The target is a DNA-binding transcriptional regulator of the LysR family, from Bacillota. The site centers on a short strand and the helix that follows it, where methionine and leucine side chains lie among charged and polar neighbors.

Target sequence: MDLRQLRTFLSIAKMGSFIQAATHLGYTQSTVTTQIKNLEGYLGIKLFDRLGHKINLTSEGRTFKTYAEKIIKLTDEAKEAVKPANTPHGTIILGTSESLSTYKIPTLLQTYRHDYANVELVLKFENCSKIRDCIRNNELDIALIINRKVEDPDFIVKTLSLEPMVFITAPDHPFAKQIISPQALSETCLILTEPGCSYRATLERILDDSYITPRASMEVNSIESIKQLVMLGLGISLLPRFTVEKELQNNQLAAATNHLPLPQYMTQLIYHKSKWLSPALHAFIETVDQAFK

Starting minibinder, 81 residues: GPRARRRVIRRLKREARRELREAKTAREQLRVFAKYLFLLLAVASGMTEEEFAASGYYIRVNLTEEFARKFVRRFDEVLNQ

Computed backbone of the complex, before any changes:
């Protein structure tokens, strides 16, 4: 097994074609076929199914792809780690959320891209519950999330800002003038994010702790759609204040008062403590630190 | 553009009002509501219905029958704005 075989395997998996992978890599088609045959022989399994005109990964091939990607990424990191200092370059895969990417970090990302034009910054949206596993699997380099304080000895965790959560209503909704209680929540339509989202989990916990079953709910997987539904007076929702600041200032939404035991949420930067920090990643961390001072 | 989008929204509101008037049961009224809410959100997102559904966006509604009637009345009021 060698690195050329792994790169060829990953190229075929990406392109779905031995011919296209050969052209991309500068090999003949027979060379690519031989490399894969030798790799499959070493592993004792088939990596690809050849059904019709399409090339697909087998189950074993999908598993091996995960490891092949990790091996190649570590090899590239090792090569960069031994080089003399140079201009930051390469690819950073940032895990984040719709709320942060849309409403809080665009200026930060623009500053980084301007200052480090030789770095490709790739955003991947992931649930907070999956972020750490994605980092462990080298599927993400670093993450910006909003959640309760993460305490995990395997990770460096930097708290960047506290994020107040607010109940939003239409301005003329009765709850705009009332203090929200768990009983009051059962008397309106709750507009919820998808299951596993931390904002929804907070609402569900409050209702469960009060032995209240919601009598009306809508599940919507877009923050902009949630805001439109609330503006129409069709229900209320719980969101981070920064996602609705514009609508609150323009009186398109109202923030309802509550005394509910909301957890303290915060924007956090997270990476593995054993992660090699490339010059590009060091620069990104510095940019984040400066943006949140 | 924004003018074409507003025209589509107005058309969808008219169609929703017509179908809501024709619906005889709470279940029929909720079906009309869910249909047009999804279409209106797709248009607000700059997408066709097919594109919006293909992107994984969705709306799931869970209402008791008593709440359904109140909710449909509220929706009818919104459509007449």
């Amino acid at each position: 097994m060698d690195l050329r075989q792994l790169r060829t395997f990953l190229s075929i998996a990406k392109m779905g074609s031995f011919i296209q992978a050969a052209t991309h890599l500068g090999y003949t088609q027979s060379t690519v076929t031989t490399q894969i045959k030798n790799l499959e022989g070493y592993l004792g399994i088939k990596l690809f199914d050849r059904l019709g005109h399409k090339i697909n990964l087998t189950s074993e091939g999908r598993t091996f792809k995960t490891y092949a990607e990790k091996i190649i990424k570590l090899t590239d990191e090792a090569k960069e780690a031994v080089k003399p200092a140079n201009t930051p370059h390469g690819t950073i895969i940032l895990g984040t959320s719709e709320s942060l990417s849309t409403y809080k970090i665009p200026t930060l990302l623009q500053t980084y891209r301007h200052d480090y034009a030789n770095v490709e910054l790739v955003l991947k949206f992931e649930n907070c519950s999956k972020i750490r596993d994605c980092i462990r699997n080298n599927e993400l380099d670093i993450a910006l999330i909003i959640n309760r304080k993460v305490e995990d000895p395997d990770f460096i965790v930097k708290t960047l800002s506290l994020e107040p959560m607010v109940f939003i209503t239409a301005p003329d909704h009765p709850f705009a003038k009332q203090i929200i209680s768990p009983q009051a929540l059962s008397e309106t339509c709750l507009i919820l994010t998808e299951p596993g989202c931390s904002y929804r989990a907070t609402l569900e916990r409050i209702l469960d702790d009060s032995y209240i079953t919601p009598r009306a709910s809508m599940e919507v997987n877009s923050i902009e759609s949630i805001k439109q539904l609330v503006m129409l007076g069709l229900g209320i929702s719980l969101l981070p204040r920064f996602t609705v600041e514009k609508e609150l200032q323009n009186n398109q939404l109202a923030a309802a008062t509550n005394h509910l035991p909301l957890p303290q949420y915060m924007t956090q930067l997270i990476y593995h403590k054993s992660k090699w920090l490339s010059p590009a990643l060091h620069a990104f961390i510095e940019t984040v630190d400066q943006a949140f001072k | 553009g924004p003018r074409a989008r507003r025209r589509v929204i107005r058309r969808l509101k008219r169609e929703a009002r017509r179908e809501l008037r024709e619906a005889k049961t709470a279940r029929e009224q909720l079906r009309v509501f869910a249909k047009y809410l999804f279409l209106l959100l797709a248009v607000a997102s700059g997408m066709t219905e097919e594109e919006f559904a293909a992107s994984g966006y969705y709306i799931r509604v869970n209402l008791t029958e008593e709440f359904a009637r109140k909710f449909v009345r509220r929706f009818d009021e919104v459509l007449n704005q």

Every structure and binding verdict here comes from computation, not experiment. Each candidate makes two replacements in the incumbent, the best design so far. Below, three-digit residue numbers belong to the target and the rest to the binder, which meets the site with helices 2 and 4, a strand and its flanking loops.

Binder N62 pairs its strand backbone with target S217, and V78 in helix 4 rests against target L232. Is binding impaired by N62G and V78A?

Prediction: Yes, impaired, so the starting design stays. No reliable bound arrangement emerges. Flexible glycine may loosen the strand, and alanine offers L232 less surface, but the two effects cannot be separated.

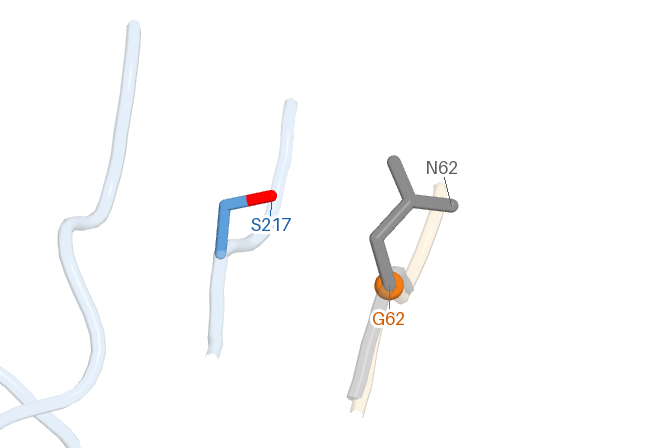
N62G beside target S217, with the old side chain in gray, the new residue in orange and the target in blue. Throughout, dashed lines are the polar contacts of just the one model drawn; only those that persist from model to model count as bonds in the text.

In helix 4, F71 lies against target C189, M218 and L234, while F75 has no lasting target contact. Relative to the incumbent, would F71L and F75E be expected to raise or lower binding?

Prediction: Lower it, most likely. The binder's placement becomes uncertain, so contacts offer no explanation. A new charge at 75 could disturb the binder's own packing, which makes it unsafe to blame the smaller residue at 71.

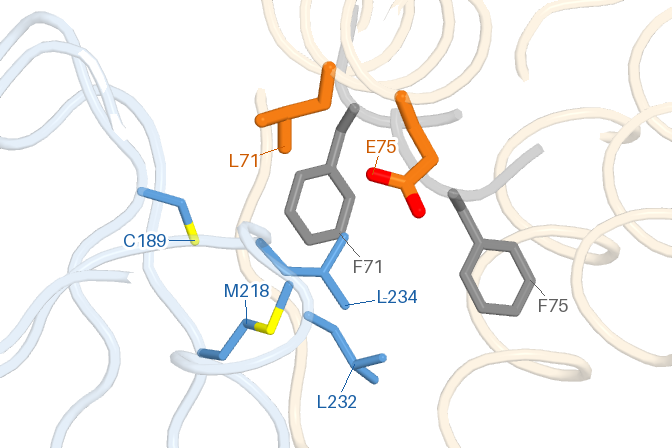
F71L and F75E with target C189, M218, L232 and L234.

Also in helix 4, E66 forms a salt bridge with target R215, and F67 touches E187, T188, R215 and A216. What happens to affinity when E66M and F67V are introduced?

Prediction: Affinity falls. The complex cannot be modelled with confidence. Methionine cannot keep the charge pair and valine lacks the ring's reach, so either could be responsible.

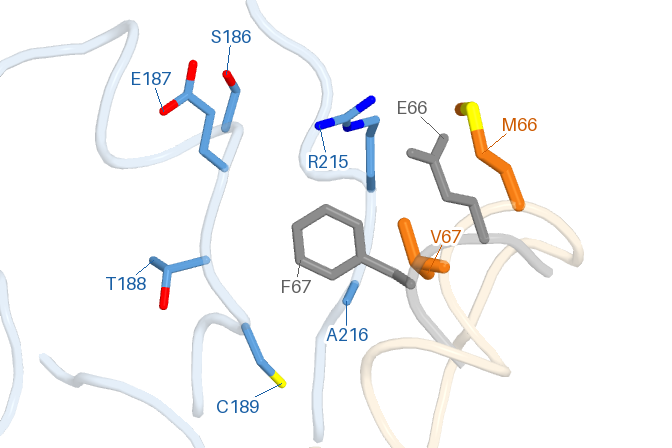
E66M and F67V with target E187, T188, R215 and A216.

L63, in the loop after the binder's strand, contacts target A216, and F71 covers the patch around M218. Is binding impaired by L63Q and F71Y?

Prediction: Yes, it is impaired, and there is no dependable structure to inspect. Both replacements bring polar groups to nonpolar contacts, where they may shed water without finding a hydrogen-bond partner.

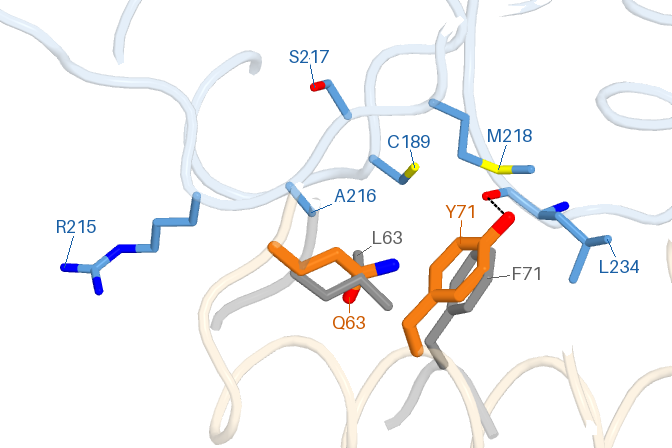
L63Q and F71Y with target C189, A216, M218 and L234.

Strand residue R60 holds target E219 through both backbone hydrogen bonding and a salt bridge, while L63 sits on A216. Would R60Q and L63Q be expected to raise or lower binding relative to the incumbent?

Prediction: Lower it, most likely. How this candidate docks is unresolved. Glutamine at 60 could keep the backbone pairing but lacks the charge, and glutamine at 63 is again a suspect.

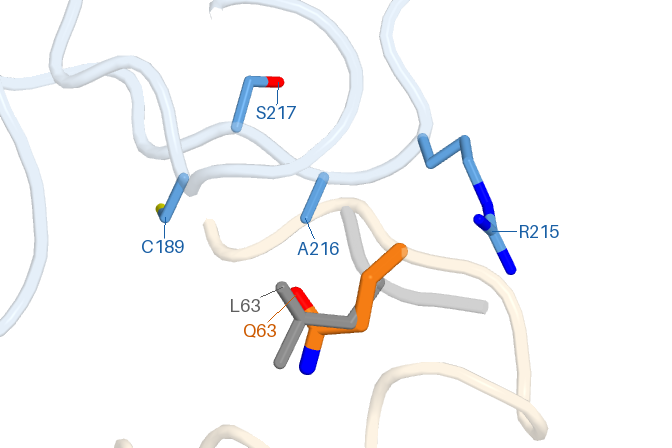
L63Q with target C189, R215, A216 and S217.

Next to L63 and its contact with A216, binder T64 leans on target R215 and pairs with its backbone. What happens to affinity with L63E and T64L?

Prediction: Affinity falls, and the starting design remains the incumbent. No convincing complex forms in the model. Every polar residue tried at 63 has accompanied a loss, suggesting a preference for nonpolar side chains, though none is tested alone.

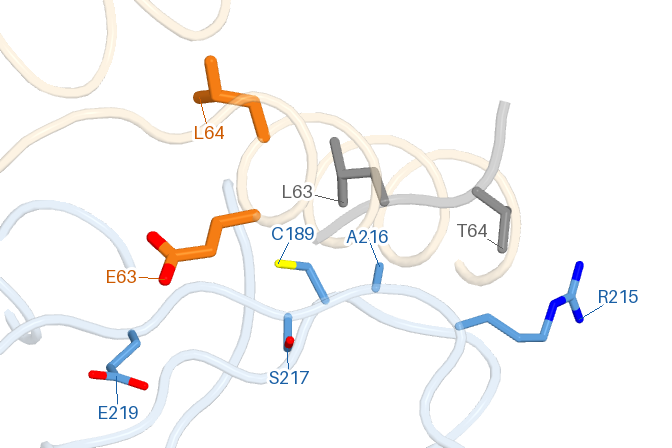
L63E and T64L laid onto the earlier design's pose, near target R215, A216 and S217.

S45 in helix 2 makes no consistent target contact, and V78 touches target L232. Is binding impaired by S45N and V78W?

Prediction: Not at all; it is greatly enhanced, and this candidate becomes the incumbent. N45 hydrogen-bonds to target S222 and S225, while W78 keeps the L232 contact. Binder R5 gains a salt bridge with E224, although T64 lets go of R215. Asparagine's longer polar reach and tryptophan's broad surface may both contribute.

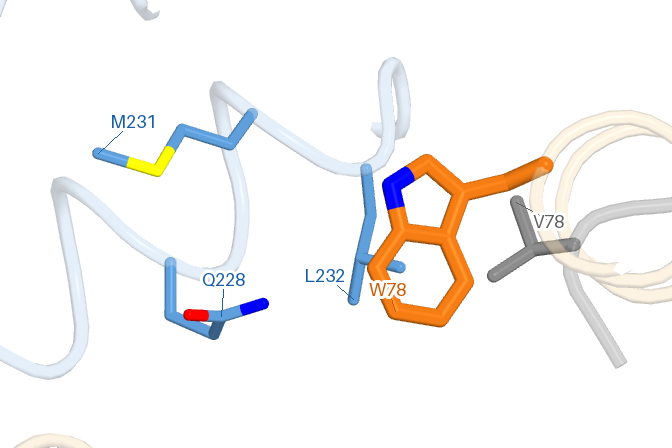
V78W with target Q228, M231 and L232.

The backbone of loop residue G56 hydrogen-bonds to target N221, and that of N62 pairs with S217. Against the new incumbent, would G56S and N62T raise or lower binding?

Prediction: Lower it sharply, most likely. The binder finds no trustworthy position. Threonine usually suits strands, so one possibility is that the loop needs a backbone shape that glycine adopts more easily than serine.

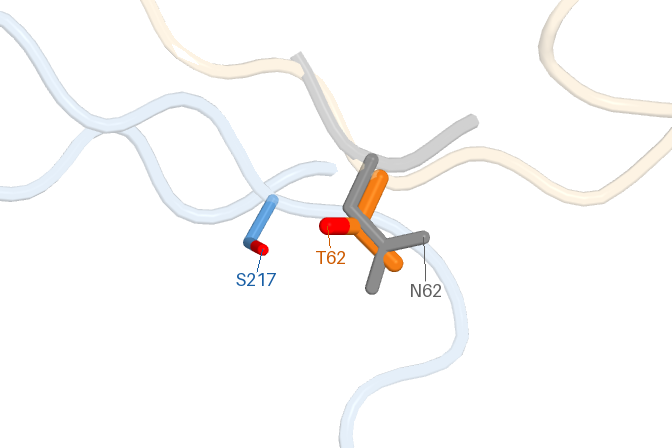
N62T beside target S217.

L37 in helix 2 meets target L229, and loop residue Y57 lies over N221 and S222. What happens to affinity when L37F and Y57A are introduced?

Prediction: Affinity falls steeply. F37 reaches both L229 and L232, but A57 only grazes N221, and binder L41 loses S225 and L229. Removing the tyrosine ring probably costs useful surface, while the added bulk at 37 may shift helix 2.

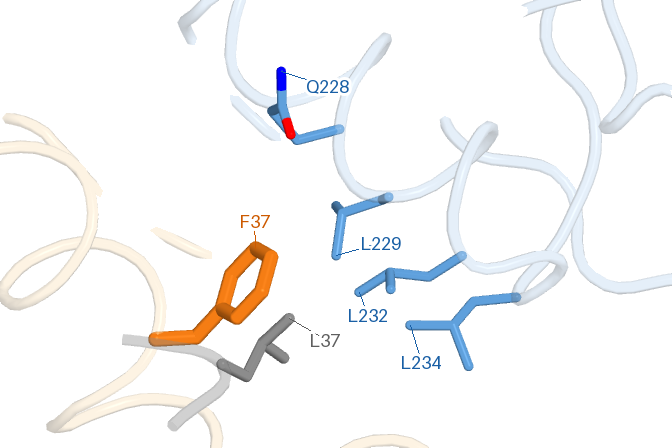
L37F with target Q228, L229, L232 and L234.

N45 hydrogen-bonds to target S222 and S225. In helix 4, R74 forms a salt bridge with D172, bonds to the L232 backbone and touches G233 and L234. Is binding impaired by N45I and R74N?

Prediction: Yes, severely. I45 settles against Q228, and N74 keeps no stable contact. Isoleucine's side chain cannot hydrogen-bond, and asparagine is probably too short to stand in for arginine, so both helices lose polar links.

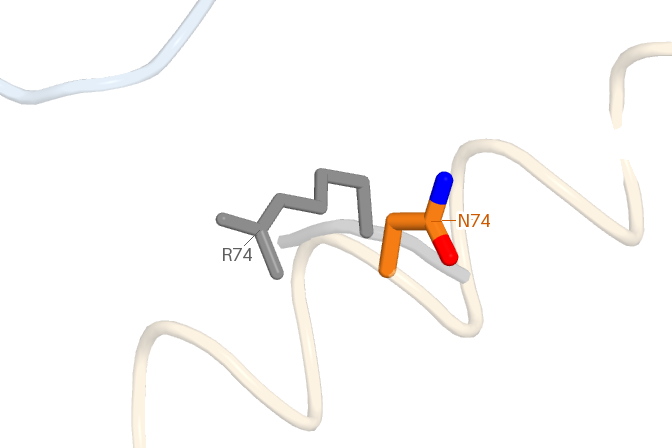
R74N with the old binder laid onto the new pose and no target residue close enough to draw.

P2 in helix 1 has no regular target partner, while F67 now rests on target A216. Would P2R and F67Q be expected to raise or lower binding?

Prediction: Lower it, most likely by a wide margin. R2 finds no partner either, and Q67 merely brushes E187, T188, C189 and A216. Lost aromatic packing at 67 seems the likelier cause, in keeping with the F67V candidate.

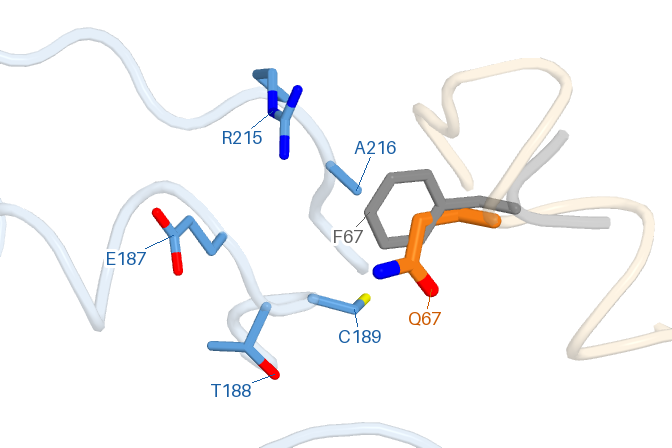
F67Q with target E187, T188, C189, R215 and A216.

In the incumbent, T64 no longer holds the target, while F71 still covers C189, M218 and L234. What happens to affinity with T64P and F71T?

Prediction: Affinity rises, and both replacements carry forward. P64 nestles against R215 and A216, T71 retains M218 and L234, and binder F33 gains M218, though the R5 salt bridge goes. Proline may stiffen the loop in a useful shape. Whichever replacement drives the gain, a ring at 71 appears dispensable here.

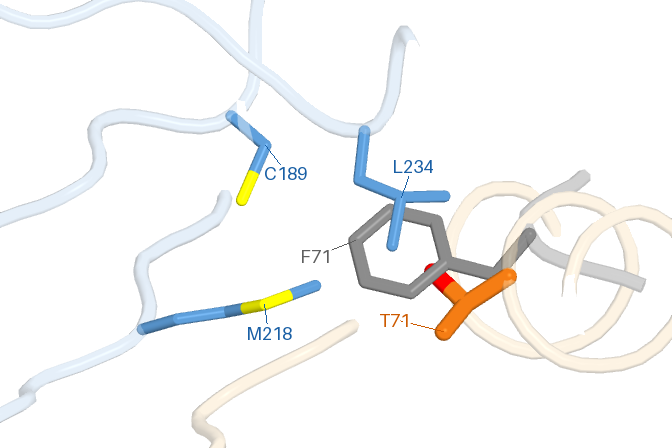
F71T with target C189, M218 and L234.

Strand residue I59 fits against target V220 and L229, and T71 against M218 and L234. Is binding impaired by I59K and T71N?

Prediction: Yes, heavily, and the model settles on no credible complex. Lysine would put a charge on a hydrophobic patch, and asparagine lacks threonine's methyl group. Either could spoil the packing.

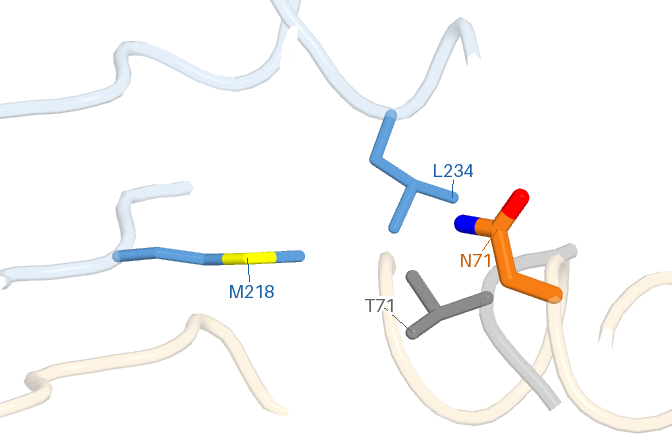
T71N laid onto the earlier design's pose, with target M218 and L234.

F38 in helix 2 touches target V220, S225 and L229. Strand residue Y58 lies along E219 and N221 and hydrogen-bonds to both, using its backbone for N221. Relative to the incumbent, would F38Y and Y58K raise or lower binding?

Prediction: Lower it greatly, most likely. Y38 bonds to N221 and keeps S225 but loses V220 and L229, while K58 hardly reaches E219. An opposite charge seems a poor substitute for tyrosine's fit at 58, although the hydroxyl at 38 may also interfere.

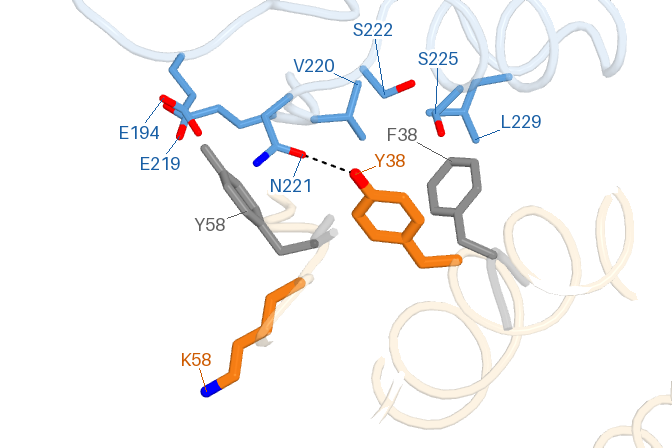
F38Y and Y58K with target E219, V220, N221, S225 and L229.

N62 pairs with the backbone of target S217, and E66 with the charge of R215. What happens to affinity when N62R and E66D are introduced?

Prediction: Affinity holds roughly steady, and the incumbent stays. R62 keeps the backbone pairing and D66 keeps the salt bridge. The likely reason is that arginine sits comfortably in a strand and aspartate preserves the negative charge.

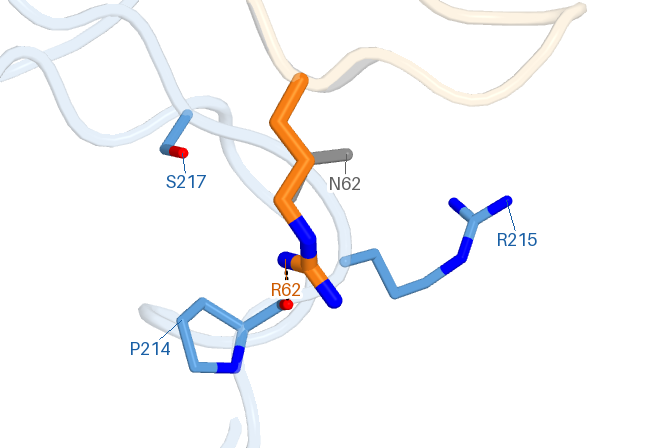
N62R with target P214, R215 and S217.

L63 now contacts target A216 and M218, while R74 bonds to the L232 backbone and touches L234. Is binding impaired by L63V and R74W?

Prediction: No, it is about the same, and neither replacement is kept. V63 retains A216, and W74 lies against L232 and L234. Valine keeps the loop position nonpolar, and tryptophan's packing may compensate for the lost hydrogen bond.

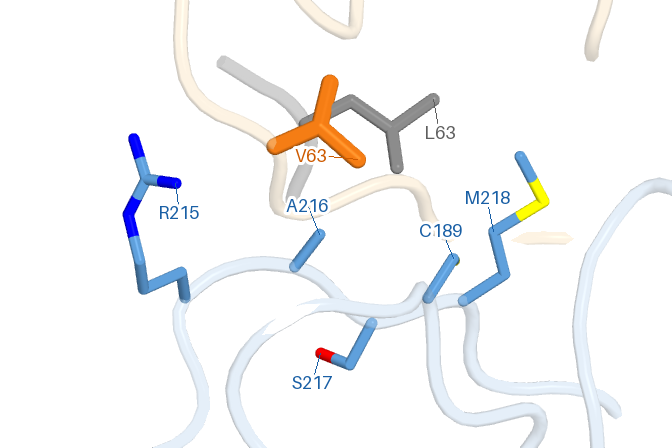
L63V with target R215, A216, S217 and M218.

Along helix 2, F38 meets target V220, S225 and L229, and L41 meets Q228. Would F38P and L41V be expected to raise or lower binding?

Prediction: Raise it, most likely, making this the incumbent. P38 only skims S225, but V41 touches E224 and Q228, binder F33 and L37 gain L229, and N45 gains E224. Proline often disrupts helices, yet here the smaller side chains may let helix 2 reseat. The contacts explain the gain only in part.

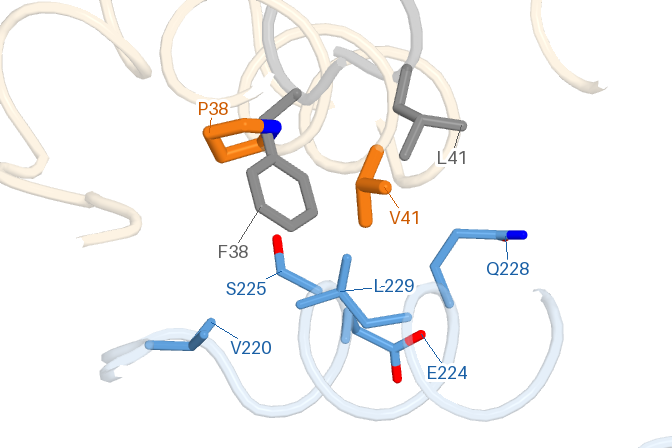
F38P and L41V with target V220, E224, S225, Q228 and L229.

The best design overall carries F38P, L41V, S45N, T64P, F71T and V78W. It is predicted to bind far better than the start, with a confidently modelled interface.

Final sequence: GPRARRRVIRRLKREARRELREAKTAREQLRVFAKYLPLLVAVANGMTEEEFAASGYYIRVNLPEEFARKTVRRFDEWLNQ

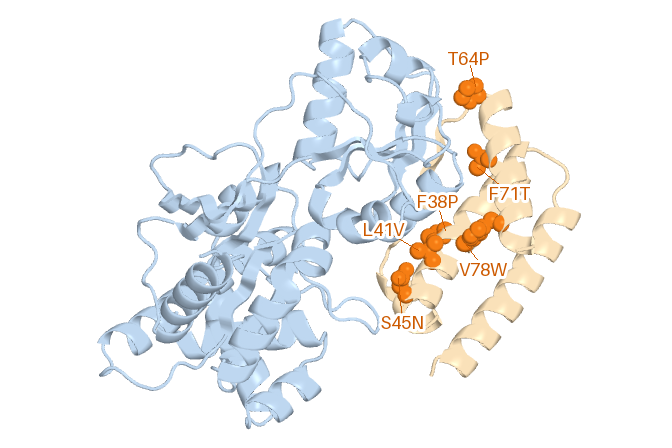
The final complex, with the target pale blue, the binder pale orange and side chains that differ from the start as orange spheres.

So what does this target want? The predictions favor a binder strand whose backbone at 60 and 62 pairs with target E219 and S217. Around it they favor glycine at 56, tyrosines at 57 and 58, and complementary charges: arginine at 60 for E219 and an acidic residue at 66 for R215. Nonpolar side chains at 33, 37, 59, 61 and 63, with phenylalanine at 67, cover the target surface formed by A216, M218, V220, L229 and L234.

Toward the edges, the predictions favor asparagine at 45 together with tryptophan at 78 over target L232, and a large residue such as arginine or tryptophan at 74. Bigger is not always better, since P64 with T71 and P38 with V41 each improve predicted binding while giving up a phenylalanine.

Because the replacements come in pairs, preferences at single positions remain inferences. With that caution, the predictions favor avoiding polar or charged residues at 59, 63 and 67, keeping the rings at 57 and 58, and not trading N45 and R74 for side chains that lose their hydrogen bonds with little packing in return.